# Fitting a helical minibinder to the Nudix domain of NudC

The Nudix hydrolase domain of NudC, the NAD-capped RNA hydrolase of Vibrio atlanticus, posed a mixed chemical problem. Its site set aromatic side chains beside a cluster of glutamates, so a binder had to cover greasy surface while accommodating charges that are costly to remove from water.

Target: PRIFPCIIVAVRNDNKILLAQHPRHKTGMYTVIAGFLEVGETLEQCVAREVKEETGIDVSNIRYFGSQPWAFPSSMMMAFLADYAGGTLKPDYSELSDAQWFDVTSLPDVAPVGTIARQLIENT

Starting binder, 64 residues: NNHHGKVSKEMREILSFKIYMDIMFVRKVIRRIRKNGGKPTKYQREMLEMLFESIAVLRVLRDQ

All structures and binding outcomes here came from computation, not experiment. Each candidate carried one or more swaps in the binder and was compared with the parent, the best design up to that point.

## Serine 54 to aspartate

Binder Ser54, in helix 2, had no steady partner. Given this swap, the candidate was expected to bind about as well as the parent. Asp54 touched target Ala71 and hydrogen-bonded to target Ser74, but a salt bridge lost elsewhere may have offset this.

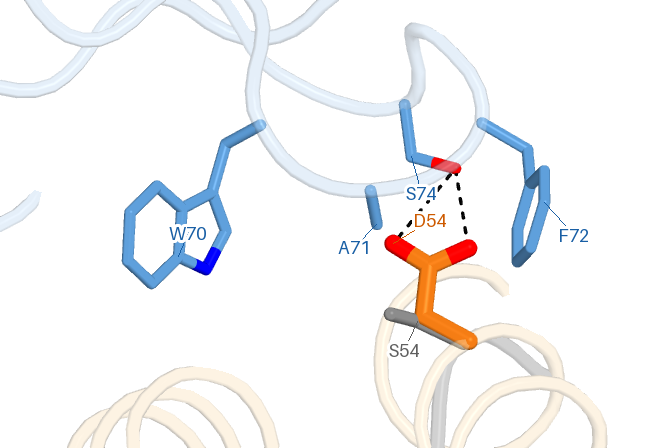
Serine 54 to aspartate near target Ala71 and Ser74, with the old side chain gray, the new orange and target residues blue. Each close-up shows one of several predicted models, with close polar atoms joined by dashes; some don't hold up in repeat predictions, and the text doesn't count them.

## Tyrosine 20 and methionine 24 to alanine

Both helix 1 residues lay against target His22, and Tyr20 hydrogen-bonded to its backbone. In prediction, the double swap looked like a wash. Ala20 met target Arg24 and His25, while binder Met21 reached target His22, perhaps compensating for the trimmed side chains.

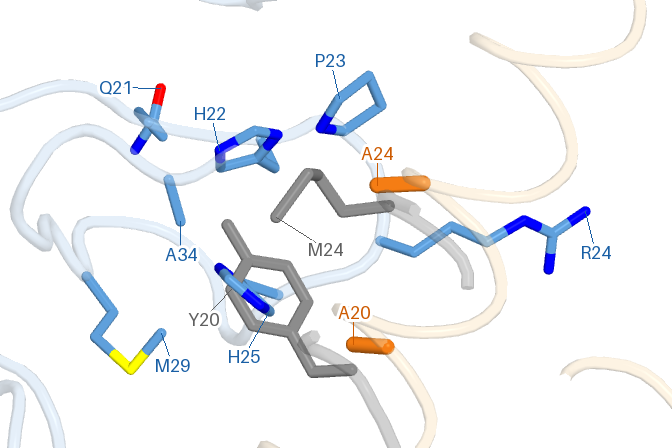
Tyrosine 20 and methionine 24 to alanine near target His22, Arg24 and His25.

## Phenylalanine 25 to glutamine, arginine 27 to leucine

In helix 1, Phe25 covered target Ala34, Gly35, Phe36 and Met77, and Arg27 touched target Pro23. Modeling suggested that the binder probably lost affinity. Gln25 hydrogen-bonded to the backbone of target Ala34, and Leu27 met target Arg24. Reduced nonpolar contact may have mattered, but the swaps were not separated.

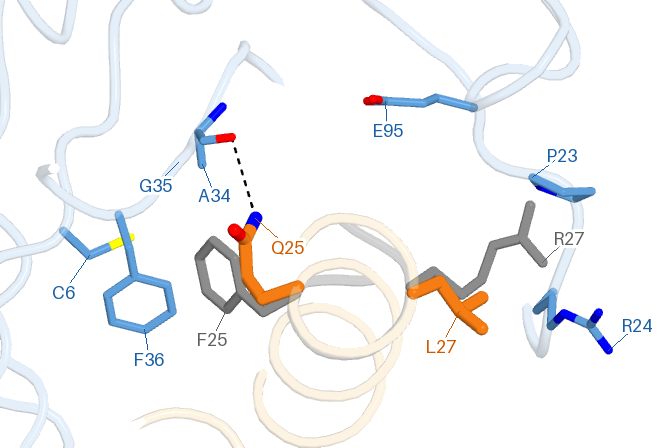
Phenylalanine 25 to glutamine and arginine 27 to leucine near target Arg24, Ala34 and Phe36.

## Phenylalanine 25 to tryptophan, arginine 27 to aspartate, arginine 31 to proline, methionine 50 to serine

Besides Phe25 and Arg27, this candidate replaced Arg31, which held target Ser94 and Glu95, and Met50, which covered target Phe4, Phe36 and Ser74. Predicted binding strength shrank sharply. Asp27 paired with target Arg24, but Pro31 lost the arginine's polar bonds and Ser50 kept only target Phe4. Proline, lacking a backbone hydrogen-bond donor, may also have disturbed helix 1.

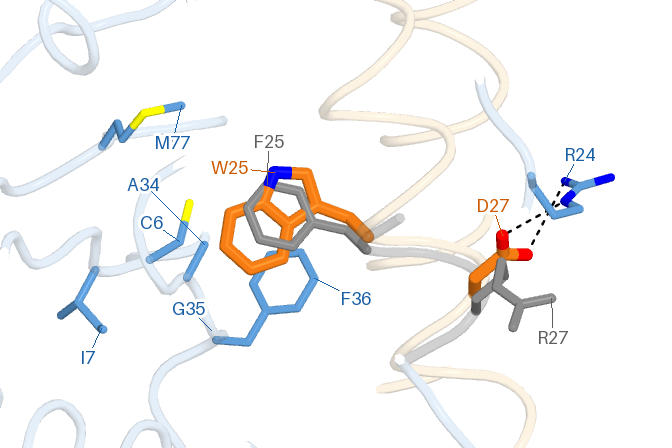
Phenylalanine 25 to tryptophan and arginine 27 to aspartate near target Cys6, Arg24 and Phe36.

## Leucine 61 to phenylalanine

Leu61, late in helix 2, rested on target Phe72. With this swap, the candidate was expected to roughly match the parent. The new ring met the same partner, suggesting that aromatic character added little here.

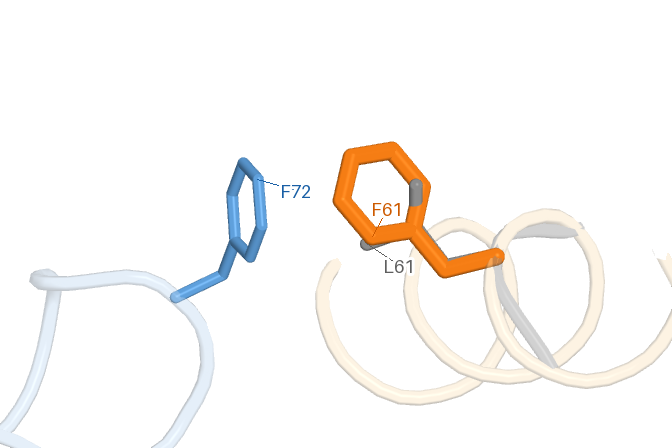
Leucine 61 to phenylalanine beside target Phe72.

## Glutamate 13 to valine, lysine 18 to tyrosine, phenylalanine 25 to tryptophan, methionine 47 to leucine

Glu13 grazed target Pro112, Lys18 lay on target Trp70, and Phe25 and Met47 shared target Phe36. The modeled candidate looked like a step backward. Tyr18 added target Thr115, but Trp25 lost target Ala34 and Gly35. The larger ring may have fitted poorly, although no single swap could be blamed.

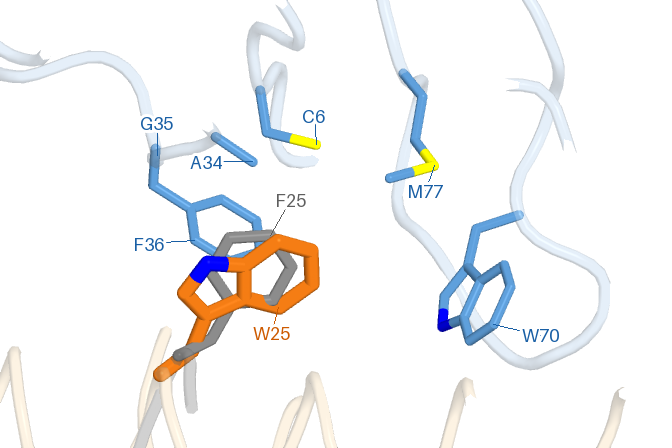
Phenylalanine 25 to tryptophan near target Ala34, Gly35, Phe36 and Met77.

## Arginine 32 to lysine, methionine 47 to leucine

Arg32 in helix 1 formed salt bridges with target Glu38 and Glu53, and Met47 in helix 2 touched target Phe4 and Phe36. Modeling suggested that the binder gained affinity, and this candidate became the parent. Both new residues kept the old partners, so the contacts explained neither the gain nor which swap supplied it.

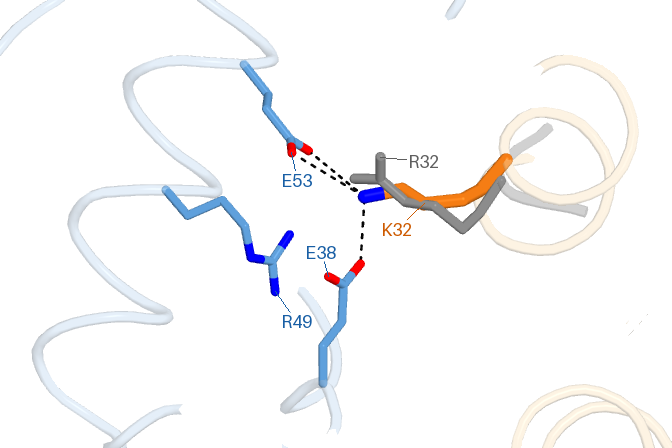
Arginine 32 to lysine near target Glu38, Arg49 and Glu53.

## Phenylalanine 25 to asparagine

In the new parent, Phe25 contacted target Cys6, Ala34, Gly35 and Phe36. Predicted binding strength persisted after the swap. Asn25 kept only target Phe36, while binder Lys28 gained a hydrogen bond to the backbone of target Ala34. Despite its broad footprint, the ring appeared dispensable in this background.

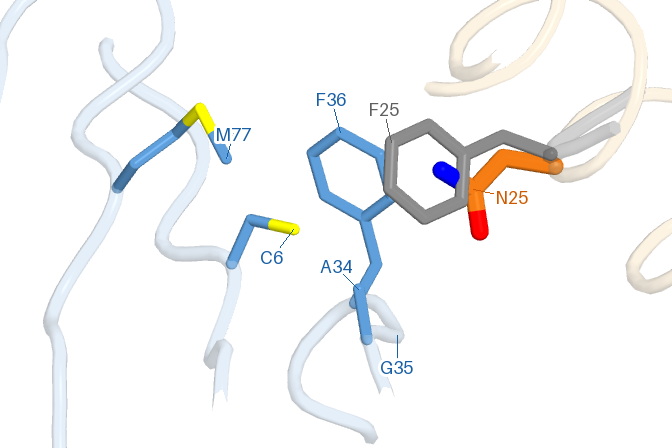
Phenylalanine 25 to asparagine near target Cys6, Ala34 and Phe36.

## Isoleucine 14 to threonine, lysine 28 to histidine

In helix 1, Ile14 sat against target Pro112, Gly114 and Thr115, and Lys28 bridged target Glu50 and Glu54. Given both swaps, the candidate was expected to fall far short of the parent. Thr14 only brushed its loop, and His28 made hydrogen bonds to target Glu50 and Glu95 but no salt bridges. Two separate attachments had probably weakened together.

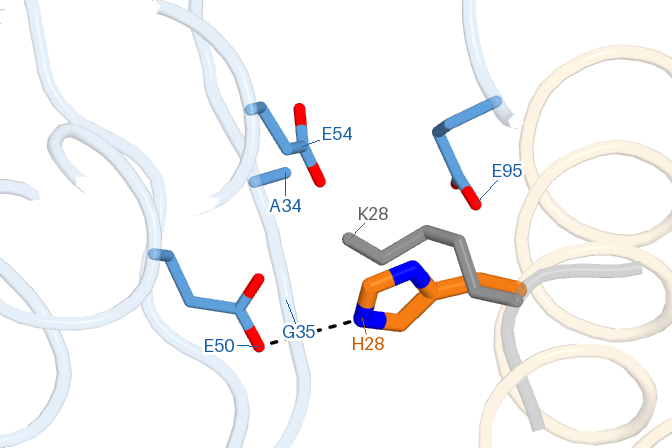
Lysine 28 to histidine near target Glu50, Glu54 and Glu95.

## Aspartate 22 to tyrosine

Asp22, in helix 1, had no lasting target contact in this parent. The prediction looked like a slight improvement, and the swap was carried forward. Tyr22 lay against target Trp70 and hydrogen-bonded to target Ser75. Its longer, hydroxyl-tipped ring plausibly suited a spot offering both aromatic surface and a polar partner.

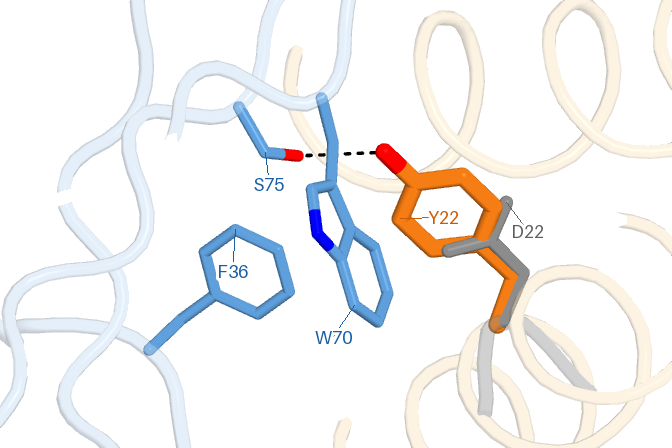
Aspartate 22 to tyrosine near target Trp70 and Ser75.

## Phenylalanine 17 to tryptophan, lysine 18 to valine, methionine 21 and lysine 32 to aspartate

Phe17, Lys18 and Met21 all touched target Trp70, while Lys32 paired with target Glu38 and Glu53. Modeling suggested a large loss of affinity. The binder could not be placed reliably, so its new contacts were unknown. Carboxylates facing an aromatic ring and an acidic patch were plausible causes, as was crowding by tryptophan.

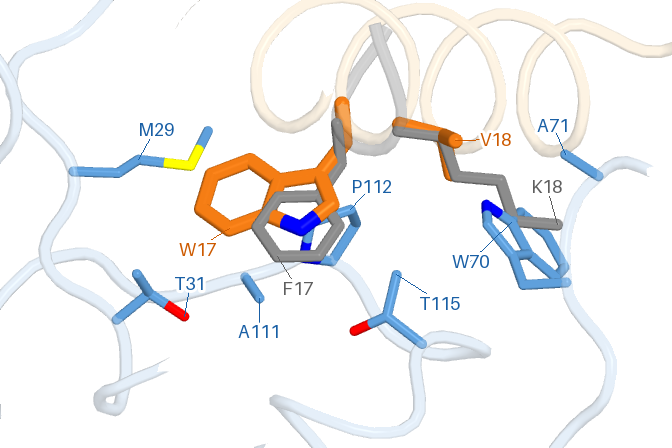
Phenylalanine 17 to tryptophan and lysine 18 to valine with target Met29, Trp70 and Pro112.

## Lysine 18 to glutamate

Lys18 lay along target Trp70. With the charge reversed, computed binding strength shrank. Glu18 still touched the ring, so contact alone was insufficient. The electron-rich face of tryptophan tends to favor cations over anions, which may explain the difference.

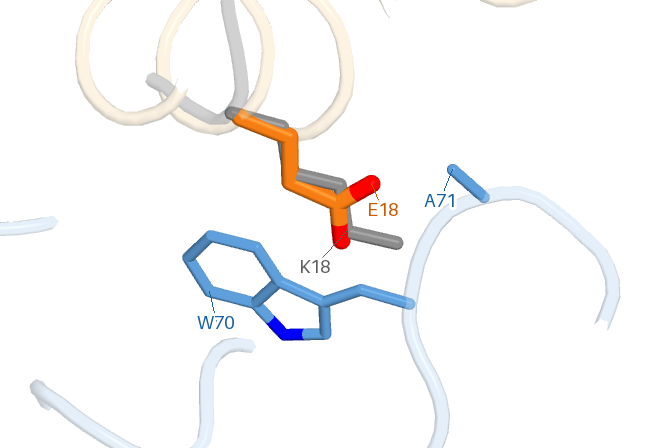
Lysine 18 to glutamate beside target Trp70 and Ala71.

## Leucine 51 to glycine

Leu51, in helix 2, touched target Phe36. Given glycine, the candidate was expected to about equal the parent. That contact vanished, but binder Val29 now reached the same ring and may have filled in.

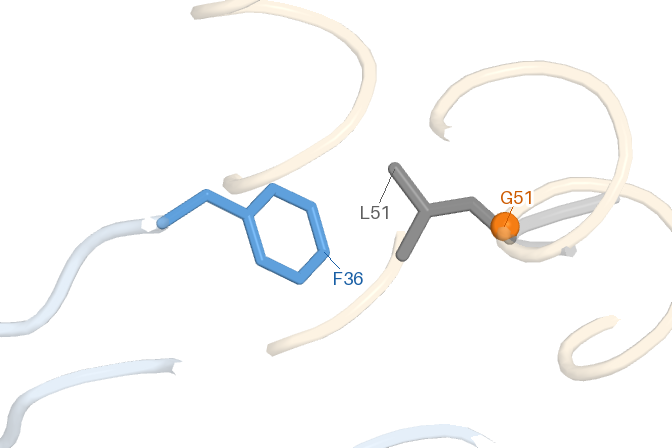
Leucine 51 to glycine beside target Phe36.

## Phenylalanine 17 to tyrosine, valine 57 to arginine

Phe17 occupied a pocket lined by target Met29, Trp70, Ala111, Pro112, Thr115 and Ala117, and Val57 touched target Phe72. In the model, the pair made little difference. Tyr17 kept the pocket and hydrogen-bonded to target Thr31, while Arg57 stayed on target Phe72. The new bond may merely have repaid the cost of dehydrating the hydroxyl.

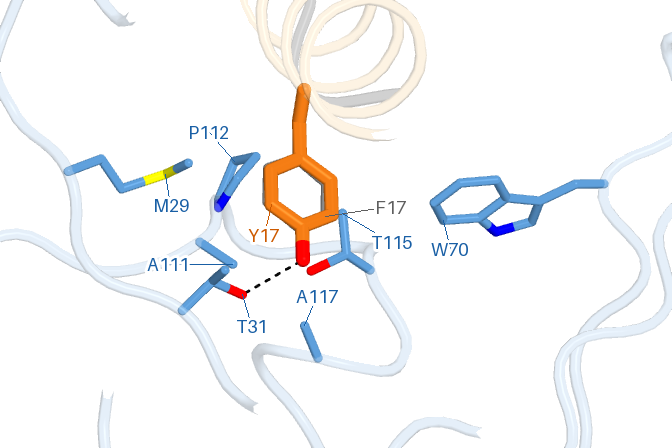
Phenylalanine 17 to tyrosine near target Met29, Thr31 and Trp70.

## Lysine 28 to histidine

Lys28, the partner of target Glu50 and Glu54, was now changed alone. Modeling suggested that the binder lost a little affinity. His28 hydrogen-bonded to target Glu95 but formed neither salt bridge, as befits a shorter, mostly neutral side chain. The larger earlier loss thus probably involved threonine 14 too, although the parents differed.

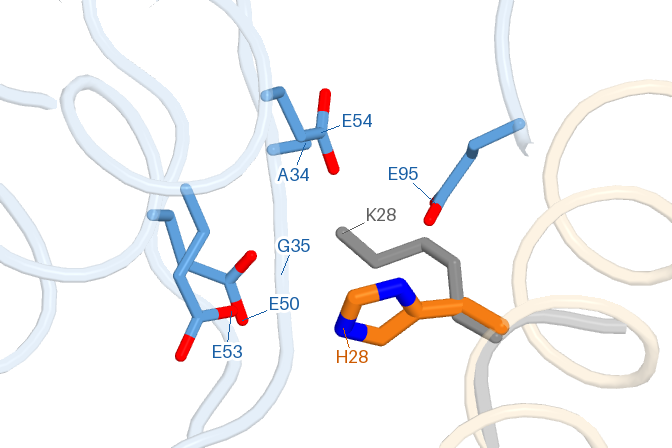
Lysine 28 to histidine near target Glu50, Glu53, Glu54 and Glu95.

## Phenylalanine 17 to tyrosine, methionine 24 to alanine, serine 54 to aspartate, valine 60 to alanine

Phe17 filled its pocket, Met24 touched target His22, Ser54 touched target Pro73, and Val60 had no steady partner. Predicted binding strength grew slightly, and all four swaps entered the parent. Tyr17 again bonded to target Thr31, Ala24 kept target His22, Asp54 made only glancing contact, and binder Lys28 gained a salt bridge to target Glu53. Three of these swaps had appeared in neutral candidates, so the credit belonged to the set.

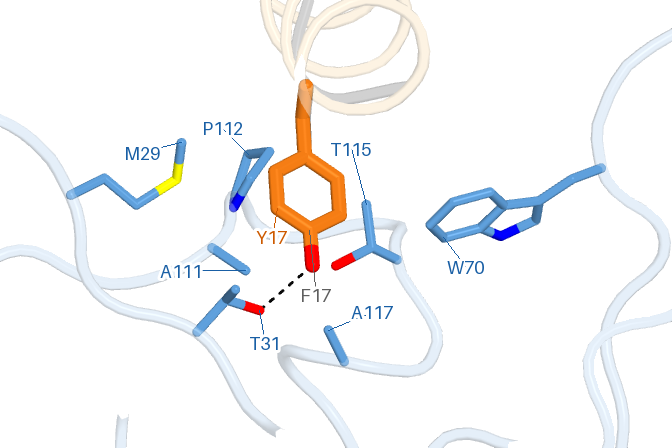
Phenylalanine 17 to tyrosine near target Thr31, Pro112 and Thr115.

## Valine 7 to proline, tyrosine 17 to phenylalanine, arginine 31 to lysine, glutamate 46 to aspartate

Val7, in a loop, had no regular partner. Tyr17 bonded to target Thr31, Arg31 to target Ser94 and Glu95, and Glu46 to target Arg2. Given these swaps, the candidate was expected to bind much like the parent. Phe17 retained the pocket without the hydrogen bond, Lys31 paired with target Asp92, and Asp46 kept target Arg2. Conserving the ring and charges probably sufficed.

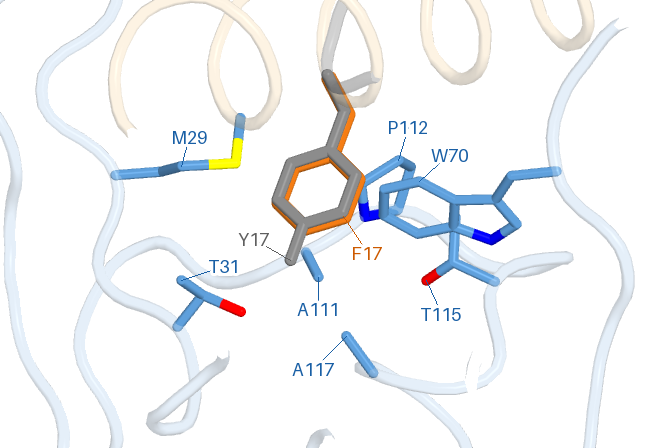
Tyrosine 17 to phenylalanine near target Thr31, Trp70 and Pro112.

## Tyrosine 17 to phenylalanine, tyrosine 20 to alanine

Tyr17 hydrogen-bonded to target Thr31, and Tyr20 to the backbone of target His22. The computed result looked like a draw, and the parent stayed. Phe17 held the pocket, while the backbone of Ala20 bonded to target His25. Neither hydroxyl seemed essential.

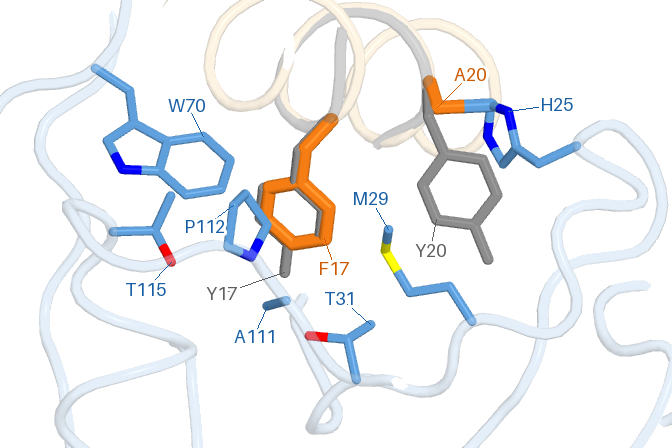
Tyrosine 17 to phenylalanine and tyrosine 20 to alanine near target His25, Met29 and Thr31.

## The final design and what the target favored

The best design carried Tyr17, Tyr22, Ala24, Lys32, Leu47, Asp54 and Ala60. It had a confidently modeled interface and was predicted to bind far better than the start.

Final binder: NNHHGKVSKEMREILSYKIYMYIAFVRKVIRKIRKNGGKPTKYQRELLEMLFEDIAVLRALRDQ

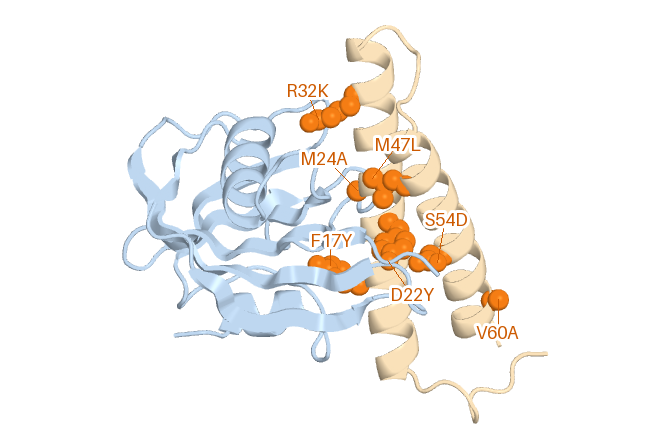
The final complex, with the target pale blue, the binder pale orange and side chains that differ from the start as orange spheres.

Along binder helix 1, the predictions favored phenylalanine or tyrosine at 17 for the pocket by target Pro112, and probably a nonpolar residue such as isoleucine at 14. Around target Trp70 they favored lysine at 18 and, slightly, tyrosine at 22. The target's acidic residues were best met by lysines at 28 and 32, with arginine or lysine at 31.

On helix 2, the favored design covered target Phe4 and Phe36 with Tyr43, Leu47 and Met50, and offered an acidic residue at 46 to target Arg2, though none of these was tested alone. Binder positions 20, 24, 51, 57 and 61 tolerated change, and 25 accepted asparagine.

The predictions argued against glutamate at 18 and, mildly, histidine at 28. Tryptophan at 17 or 25, proline at 31, serine at 50 and aspartate at 21 or 32 were also suspect, but only as members of groups predicted to weaken binding.